# Reworking a nanobody surface against the flagellar protein FlgN

The target was FlgN, a flagellar protein from an unclassified *Helicobacter*, and the binder was a nanobody of 113 residues. No measured affinities support the comparisons below: structures and outcomes alike were computed. Residues are numbered sequentially along each chain as shown, not by an antibody scheme.

Target sequence: MLIKFLSDAISNLEELIKISNLDMQDIKEANHDAIFQRLESKNNAILMFDRNKDLARDAMLKLSKENPNKSIEEILNPEALMLIDKMRDGLKTLREINKNYAKSVVAVYEFYNSLLENIIPSQRDGYSNKLYSKVDLLRIEA

Starting nanobody: QVQLQESGGGLVQPGGSLRLSCAASGTTVSSSFLGWYRQAPGKERELVASISSSGSTTYAESVEGRFTISRDNVKNTLYLQMNSLKPEDTAMYYCRDFWSDSWGQGTQVTVSS

The site posed a mixed chemical problem. Its largely helical surface set oily target side chains (Leu6, Met60, Leu61, Ile84, Met87, Leu91) among basic ones (Lys53, Arg57, Arg88, Arg95) and acidic ones (Asp54, Glu73, Glu74). A binder therefore had to cover greasy surface while giving the charged groups suitable partners. Each mutant below was compared with the reference, the best design up to that point.

## Phe98→Pro

The Phe98→Pro variant probably bound the target much worse, and the starting design remained the reference. Phe98, in the third CDR, had packed against target Met60 and Ile84, while its backbone hydrogen-bonded to Arg88. No dependable pose was predicted for the mutant. Proline has no aromatic ring and restrains the backbone, so both kinds of contact were probably compromised.

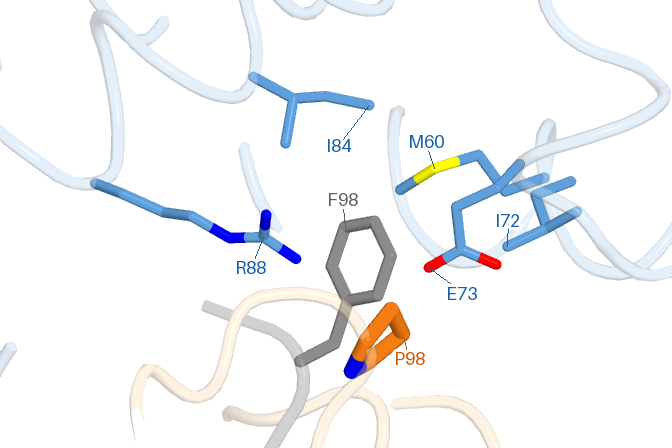
Phe98→Pro laid onto the earlier design's pose, with the old side chain in gray, the new one in orange and target residues Met60, Ile72, Glu73, Ile84 and Arg88 in blue. In every panel, a dashed line is a polar contact in that particular model; the text goes by what most predictions agree on, which may be fewer bonds.

## Thr28→Asp with Ser30→Arg

Introduced into the reference, Thr28→Asp and Ser30→Arg together were predicted to produce a gain in binding, and both were carried forward. In the first CDR, Thr28 had made no lasting contact and Ser30 only grazed target Arg57. Asp28 formed a salt bridge with target Arg139, though near the like-charged Glu141; Arg30 also lay near Arg139, an unfavorable pairing. The pose shifted, and in the second CDR Ser50 gained a hydrogen bond to Arg57, Ser52 packed on Arg57, and the Ser53 backbone hydrogen-bonded to Asp54. The new salt bridge may have helped, but the two edits were not separated.

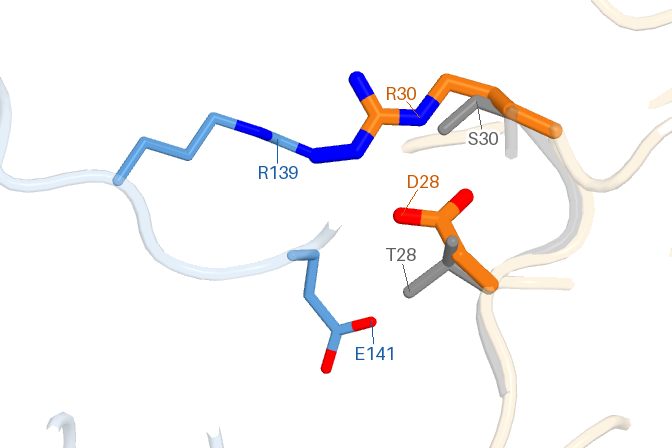
Thr28→Asp and Ser30→Arg, with the old binder laid onto the new pose and target residues Arg139 and Glu141 drawn.

## Ser52→Pro with Arg96→Trp

Applied to this binder, Ser52→Pro combined with Arg96→Trp was predicted to be strongly detrimental to binding, so neither was kept. Ser52, in the second CDR, had packed on target Arg57. Arg96, in the third, had formed a salt bridge with Glu73 while lying near the like-charged Arg88. The mutant yielded no pose that could be trusted. Tryptophan cannot replace the charge that paired with Glu73, a plausible cause, although Pro52 may have shared the blame.

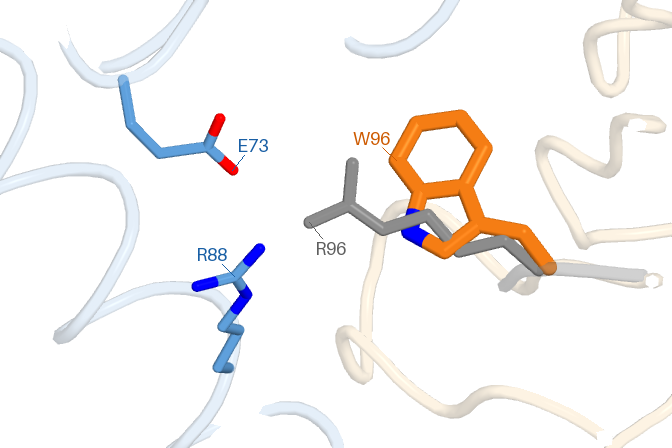
Arg96→Trp laid onto the earlier design's pose, with target residues Glu73 and Arg88 drawn.

## Ser56→Asp with Trp99→Tyr

The next mutant carried Ser56→Asp and Trp99→Tyr. This binder was predicted to bind far more weakly than the reference, which stood unchanged. Ser56, in the second CDR, had made only slight contact with target Arg57. Trp99, in the third, had covered Leu6, Lys53, Met60, Ile84, Met87 and Leu91. The variant's placement could not be predicted reliably. Tyrosine is aromatic but smaller, so it may have covered less of this oily patch; the share due to Asp56 remained unknown.

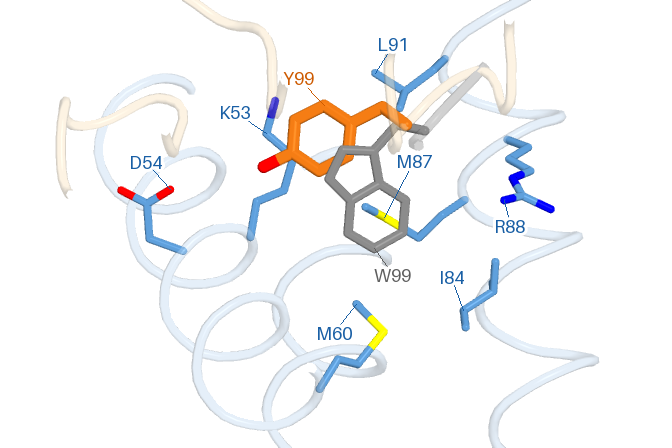
Trp99→Tyr laid onto the earlier design's pose, with target residues Lys53, Asp54, Met60, Ile84, Met87, Arg88 and Leu91 drawn.

## Ser54→Asn with Asp101→Val

The complex formed by the target and the binder bearing Ser54→Asn and Asp101→Val was likely much looser than with the reference, and both edits were dropped. The backbone of Ser54, in the second CDR, had hydrogen-bonded to target Asp54, while Asp101, in the third, had packed on Arg88. The prediction gave no firm position for the altered binder. Valine removed a negative charge beside a basic residue, which may have mattered, but the pair left the cause open.

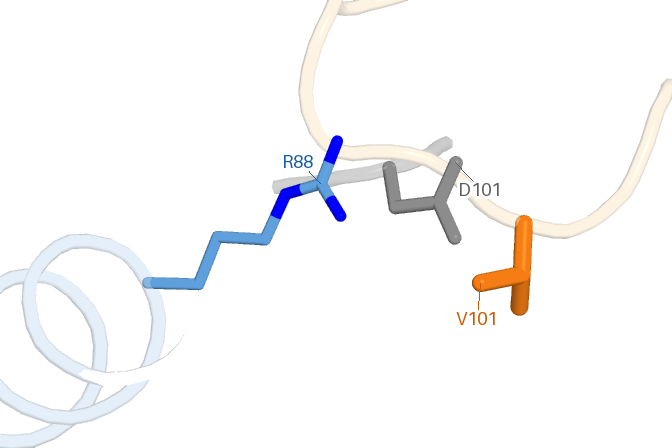
Asp101→Val laid onto the earlier design's pose, with target residue Arg88 drawn.

## Thr58→Ser

The Thr58→Ser variant probably bound the target about equally well, and the reference was retained. Thr58, in the second CDR, had packed on target Leu61. Ser58 made only light contact with Leu61 and Lys65, and the neighboring Ser53 lost its backbone hydrogen bond to Asp54. Serine lacks threonine's methyl group, which fits the lighter contact; evidently this counted for little in the prediction.

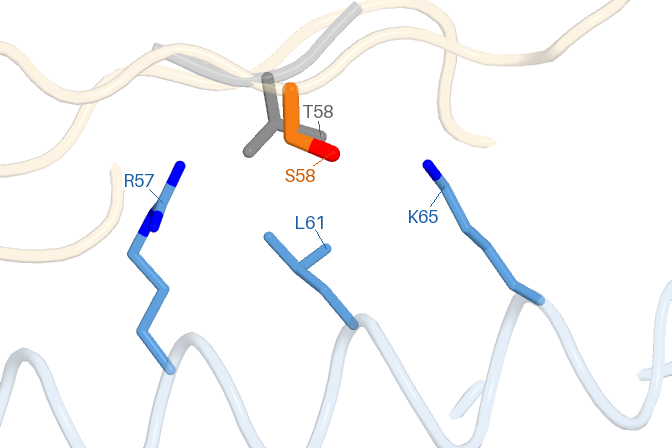
Thr58→Ser, with target residues Arg57, Leu61 and Lys65 drawn.

## Arg30→Asp with Trp99→Glu

Introduced into the reference, Arg30→Asp and Trp99→Glu were together predicted to produce a large loss in binding, and neither was adopted. Arg30 had sat near the like-charged target Arg139, so an acid there looked reasonable on charge alone. Trp99, however, had covered the oily patch around Met60, Met87 and Leu91. The mutant's pose was too uncertain to interpret. A charged, non-aromatic side chain suits such a patch poorly, a likely but unisolated reason.

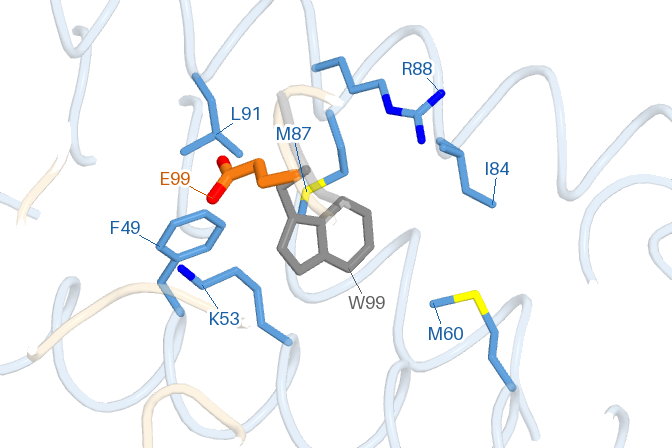
Trp99→Glu laid onto the earlier design's pose, with target residues Phe49, Lys53, Met60, Ile84, Met87, Arg88 and Leu91 drawn.

## Asp101→Gly

Applied to this binder, Asp101→Gly was predicted to be severely detrimental to binding, and the reference kept its aspartate. Asp101 had packed on target Arg88, and no trustworthy arrangement was found once it was replaced. Here the edit stood alone, so the loss could be assigned to this position. Glycine has neither side chain nor charge to offer Arg88, which probably explains much of the effect.

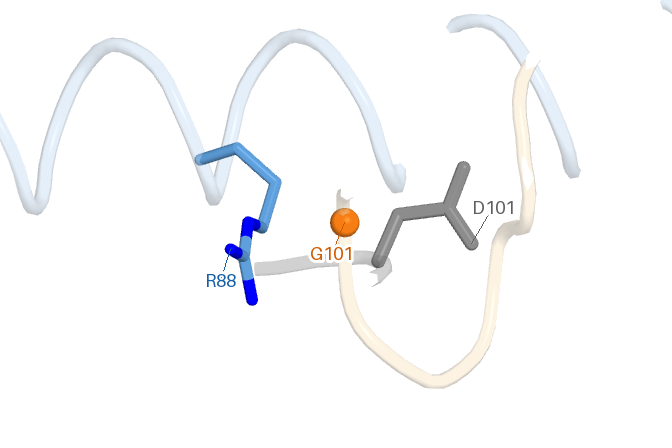
Asp101→Gly, with target residue Arg88 drawn.

## Gly26→Trp with Ser53→Glu

The following mutant combined Gly26→Trp in the first CDR with Ser53→Glu in the second. This binder was predicted to bind more weakly than the reference, which was left as it was. Gly26 had only brushed target Arg95, and Trp26 made no stable contact. Ser53 had packed on Asp50 and hydrogen-bonded to Asp54 through both side chain and backbone; Glu53 instead lay near the like-charged Asp50. Ser50 also lost its hydrogen bond to Arg57. Repulsion between acids was a plausible contributor, though Trp26 was not ruled out.

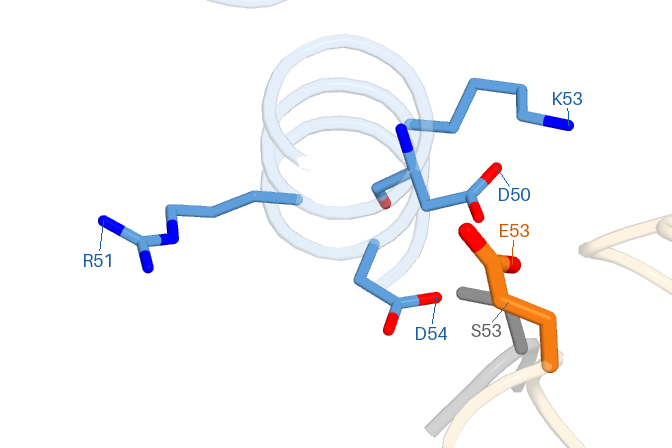
Ser53→Glu, with target residues Asp50, Arg51, Lys53 and Asp54 drawn.

## Trp99→Arg

The complex formed by the target and the binder bearing Trp99→Arg was likely far looser than with the reference, and the tryptophan stayed. This single edit replaced the side chain that had covered target Leu6, Lys53, Met60, Ile84, Met87 and Leu91, and the prediction could no longer place the binder with confidence. Arginine is long but charged and non-aromatic, probably a poor substitute on an oily surface that also contains Lys53.

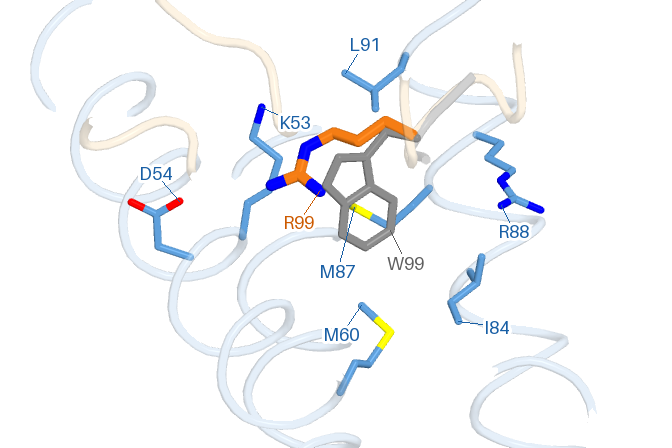
Trp99→Arg laid onto the earlier design's pose, with target residues Lys53, Asp54, Met60, Ile84, Met87, Arg88 and Leu91 drawn.

## Thr58→Ile with Ser100→Ala

The variant with Thr58→Ile and Ser100→Ala probably bound the target about equally well, and neither edit was carried forward. Ile58 packed on target Leu61 just as Thr58 had. In the third CDR, Ser100 had only skimmed Arg95, and Ala100 lost even that. The additional oily bulk at position 58 apparently brought no new contact, consistent with the unchanged prediction.

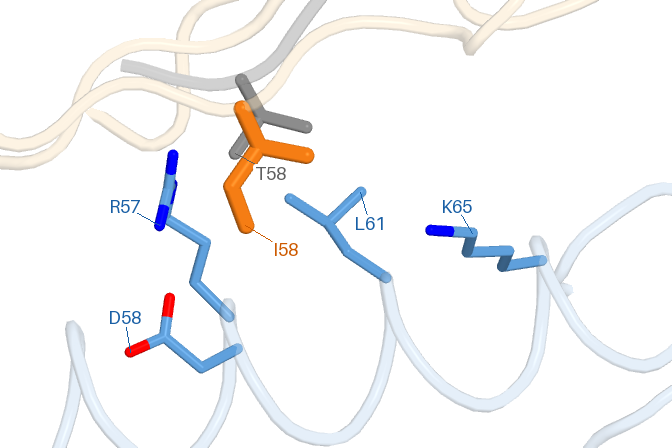
Thr58→Ile, with target residues Arg57, Asp58, Leu61 and Lys65 drawn.

## Asp28→Lys with Asp101→Ile

Introduced into the reference, Asp28→Lys and Asp101→Ile were together predicted to produce a large loss in binding, and both were discarded. Asp28 had formed the salt bridge with target Arg139, and Asp101 had packed on Arg88. The resulting pose was not credible enough to read. Both edits removed an acid facing an arginine, a plausible common fault. Losing Asp101 had already proved sufficient for such a drop, so the effect of Lys28 could not be judged.

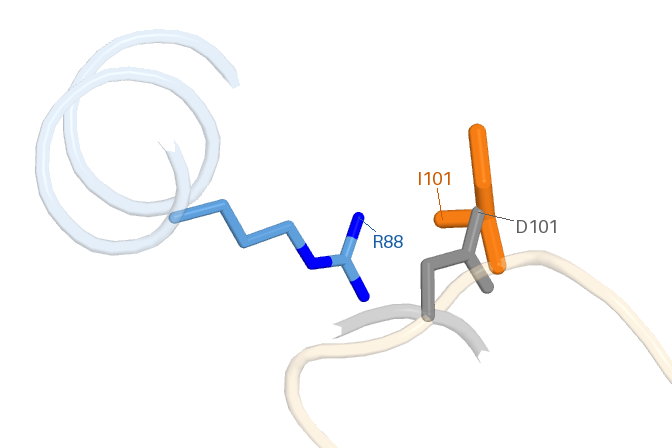
Asp101→Ile laid onto the earlier design's pose, with target residue Arg88 drawn.

## Ser32→Asn

Applied to this binder, Ser32→Asn was predicted to be beneficial for binding, and Asn32 entered the reference. Ser32, in the first CDR, had made no lasting contact in the previous pose. The Asn32 side chain packed on target Lys53 and hydrogen-bonded to its backbone and to Asp54, while the Asn32 backbone hydrogen-bonded to Arg57. Ser50 also gained packing on Leu61. In exchange, Ser53 lost both hydrogen bonds to Asp54, and Trp99 lost contact with Leu6. Asparagine's longer polar side chain probably suited this polar part of the site.

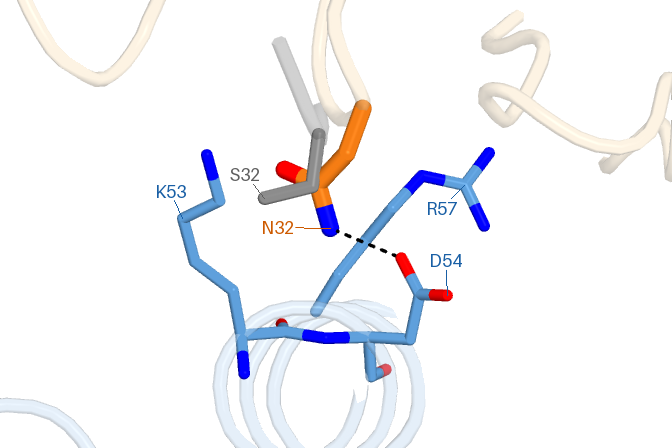
Ser32→Asn, with target residues Lys53, Asp54 and Arg57 drawn.

## Ser100→Glu with Asp101→Gly

Another mutant combined Ser100→Glu with Asp101→Gly. This binder was predicted to bind more strongly than the reference, and both edits were kept. Asp101 had packed on target Arg88 and formed a salt bridge with it; Gly101 touched it only lightly. Glu100, replacing a serine without steady contact, also lay lightly against Arg88. Trp99 regained Leu6, while Ser50 lost Leu61. Glycine alone had failed earlier, in a reference that still had Ser32, so the acid at position 100 may have compensated. The modest contacts do not fully explain the gain.

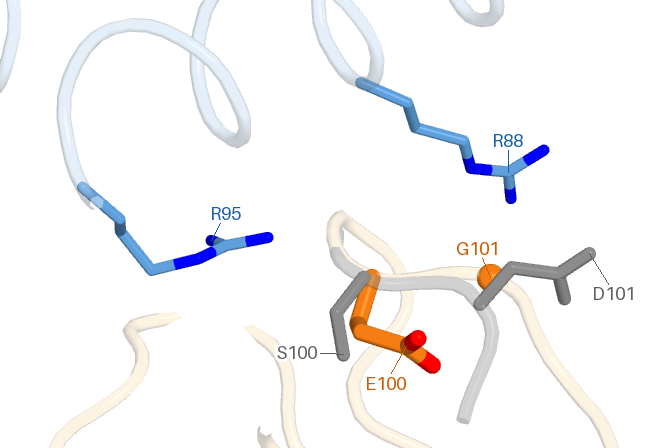
Asp101→Gly and Ser100→Glu, with target residues Arg88 and Arg95 drawn.

## Asn32→Ser

The complex formed by the target and the binder bearing Asn32→Ser was likely looser than with the reference, so asparagine was retained. Ser32 kept the backbone hydrogen bond to target Arg57 but lost the packing on Lys53 and the side-chain hydrogen bonds to the Lys53 backbone and Asp54. This reversal agreed with the earlier exchange: serine was probably too short to maintain those contacts.

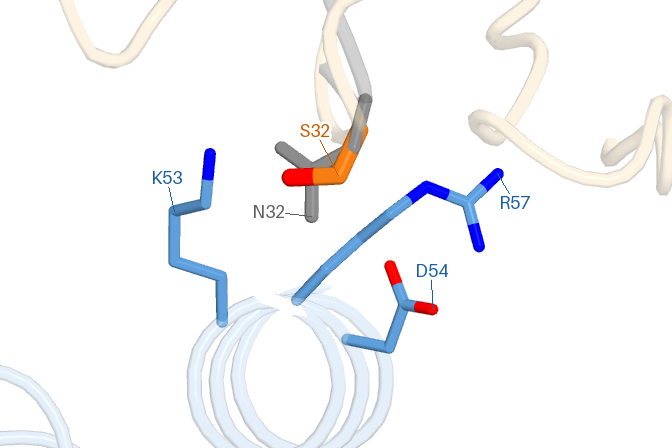
Asn32→Ser, with target residues Lys53, Asp54 and Arg57 drawn.

## Phe33→Trp with Glu100→Tyr

The variant with Phe33→Trp and Glu100→Tyr probably bound the target much worse, and the reference was unaltered. Phe33, in the first CDR, had packed on target Arg57, Met60, Leu61 and Ile72; Trp33 kept all but Ile72. Tyr100 gained packing on Leu91, and new hydrogen bonds appeared from Ser31, Ser53 and the Trp99 backbone. Asn32, however, lost its contacts with Lys53 and Asp54. That loss, together with the missing acid at position 100, may have outweighed the gains, but the contacts alone do not account for so large a drop.

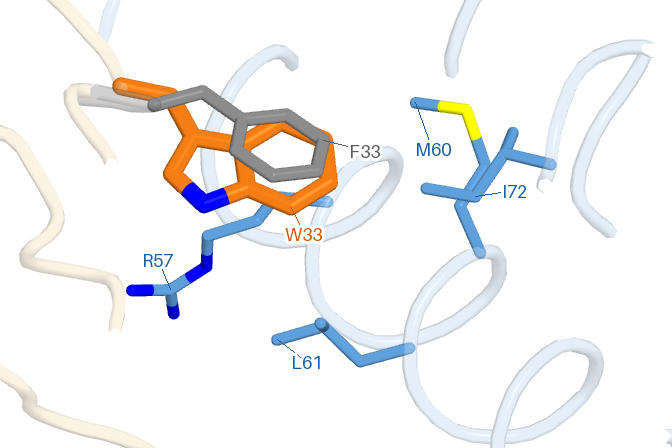
Phe33→Trp, with target residues Arg57, Met60, Leu61 and Ile72 drawn.

## The best design and what the site favors

The best design carried Asp28, Arg30, Asn32, Glu100 and Gly101, and was predicted to bind far better than the starting nanobody.

Final nanobody: QVQLQESGGGLVQPGGSLRLSCAASGTDVRSNFLGWYRQAPGKERELVASISSSGSTTYAESVEGRFTISRDNVKNTLYLQMNSLKPEDTAMYYCRDFWEGSWGQGTQVTVSS

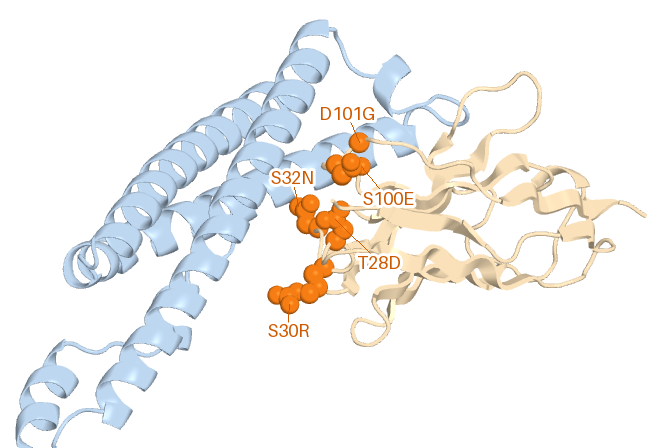
The whole final complex, with the target in pale blue, the binder in pale orange and the side chains that differ from the start as orange spheres.

The predictions favored a binder that anchors its third CDR on the oily patch. Position 99 needed tryptophan: arginine failed alone, and tyrosine and glutamate failed in combinations. Phe98 belonged to the same anchor, and proline there is best avoided. Phe33 covered Met60, Leu61 and Ile72, but its replacement by tryptophan was never tested alone.

Around this core, the site favored matched polarity. Asn32 had the clearest support, since exchanges in both directions agreed that its side chain suits Lys53 and Asp54. Arg96 is worth keeping opposite Glu73, though its only replacement came with a second edit. Near Arg88, the results suggest keeping an acid at position 101 or, with glycine there, at position 100; removing Asp101 without that compensation consistently accompanied large predicted losses. Asp28 and Arg30 helped as a pair, with their separate shares unresolved. Glutamate at position 53, close to Asp50, is better avoided, with some doubt because Trp26 accompanied it. Position 58 was permissive: serine, threonine and isoleucine were predicted to serve about equally well against Leu61, so it offers little leverage.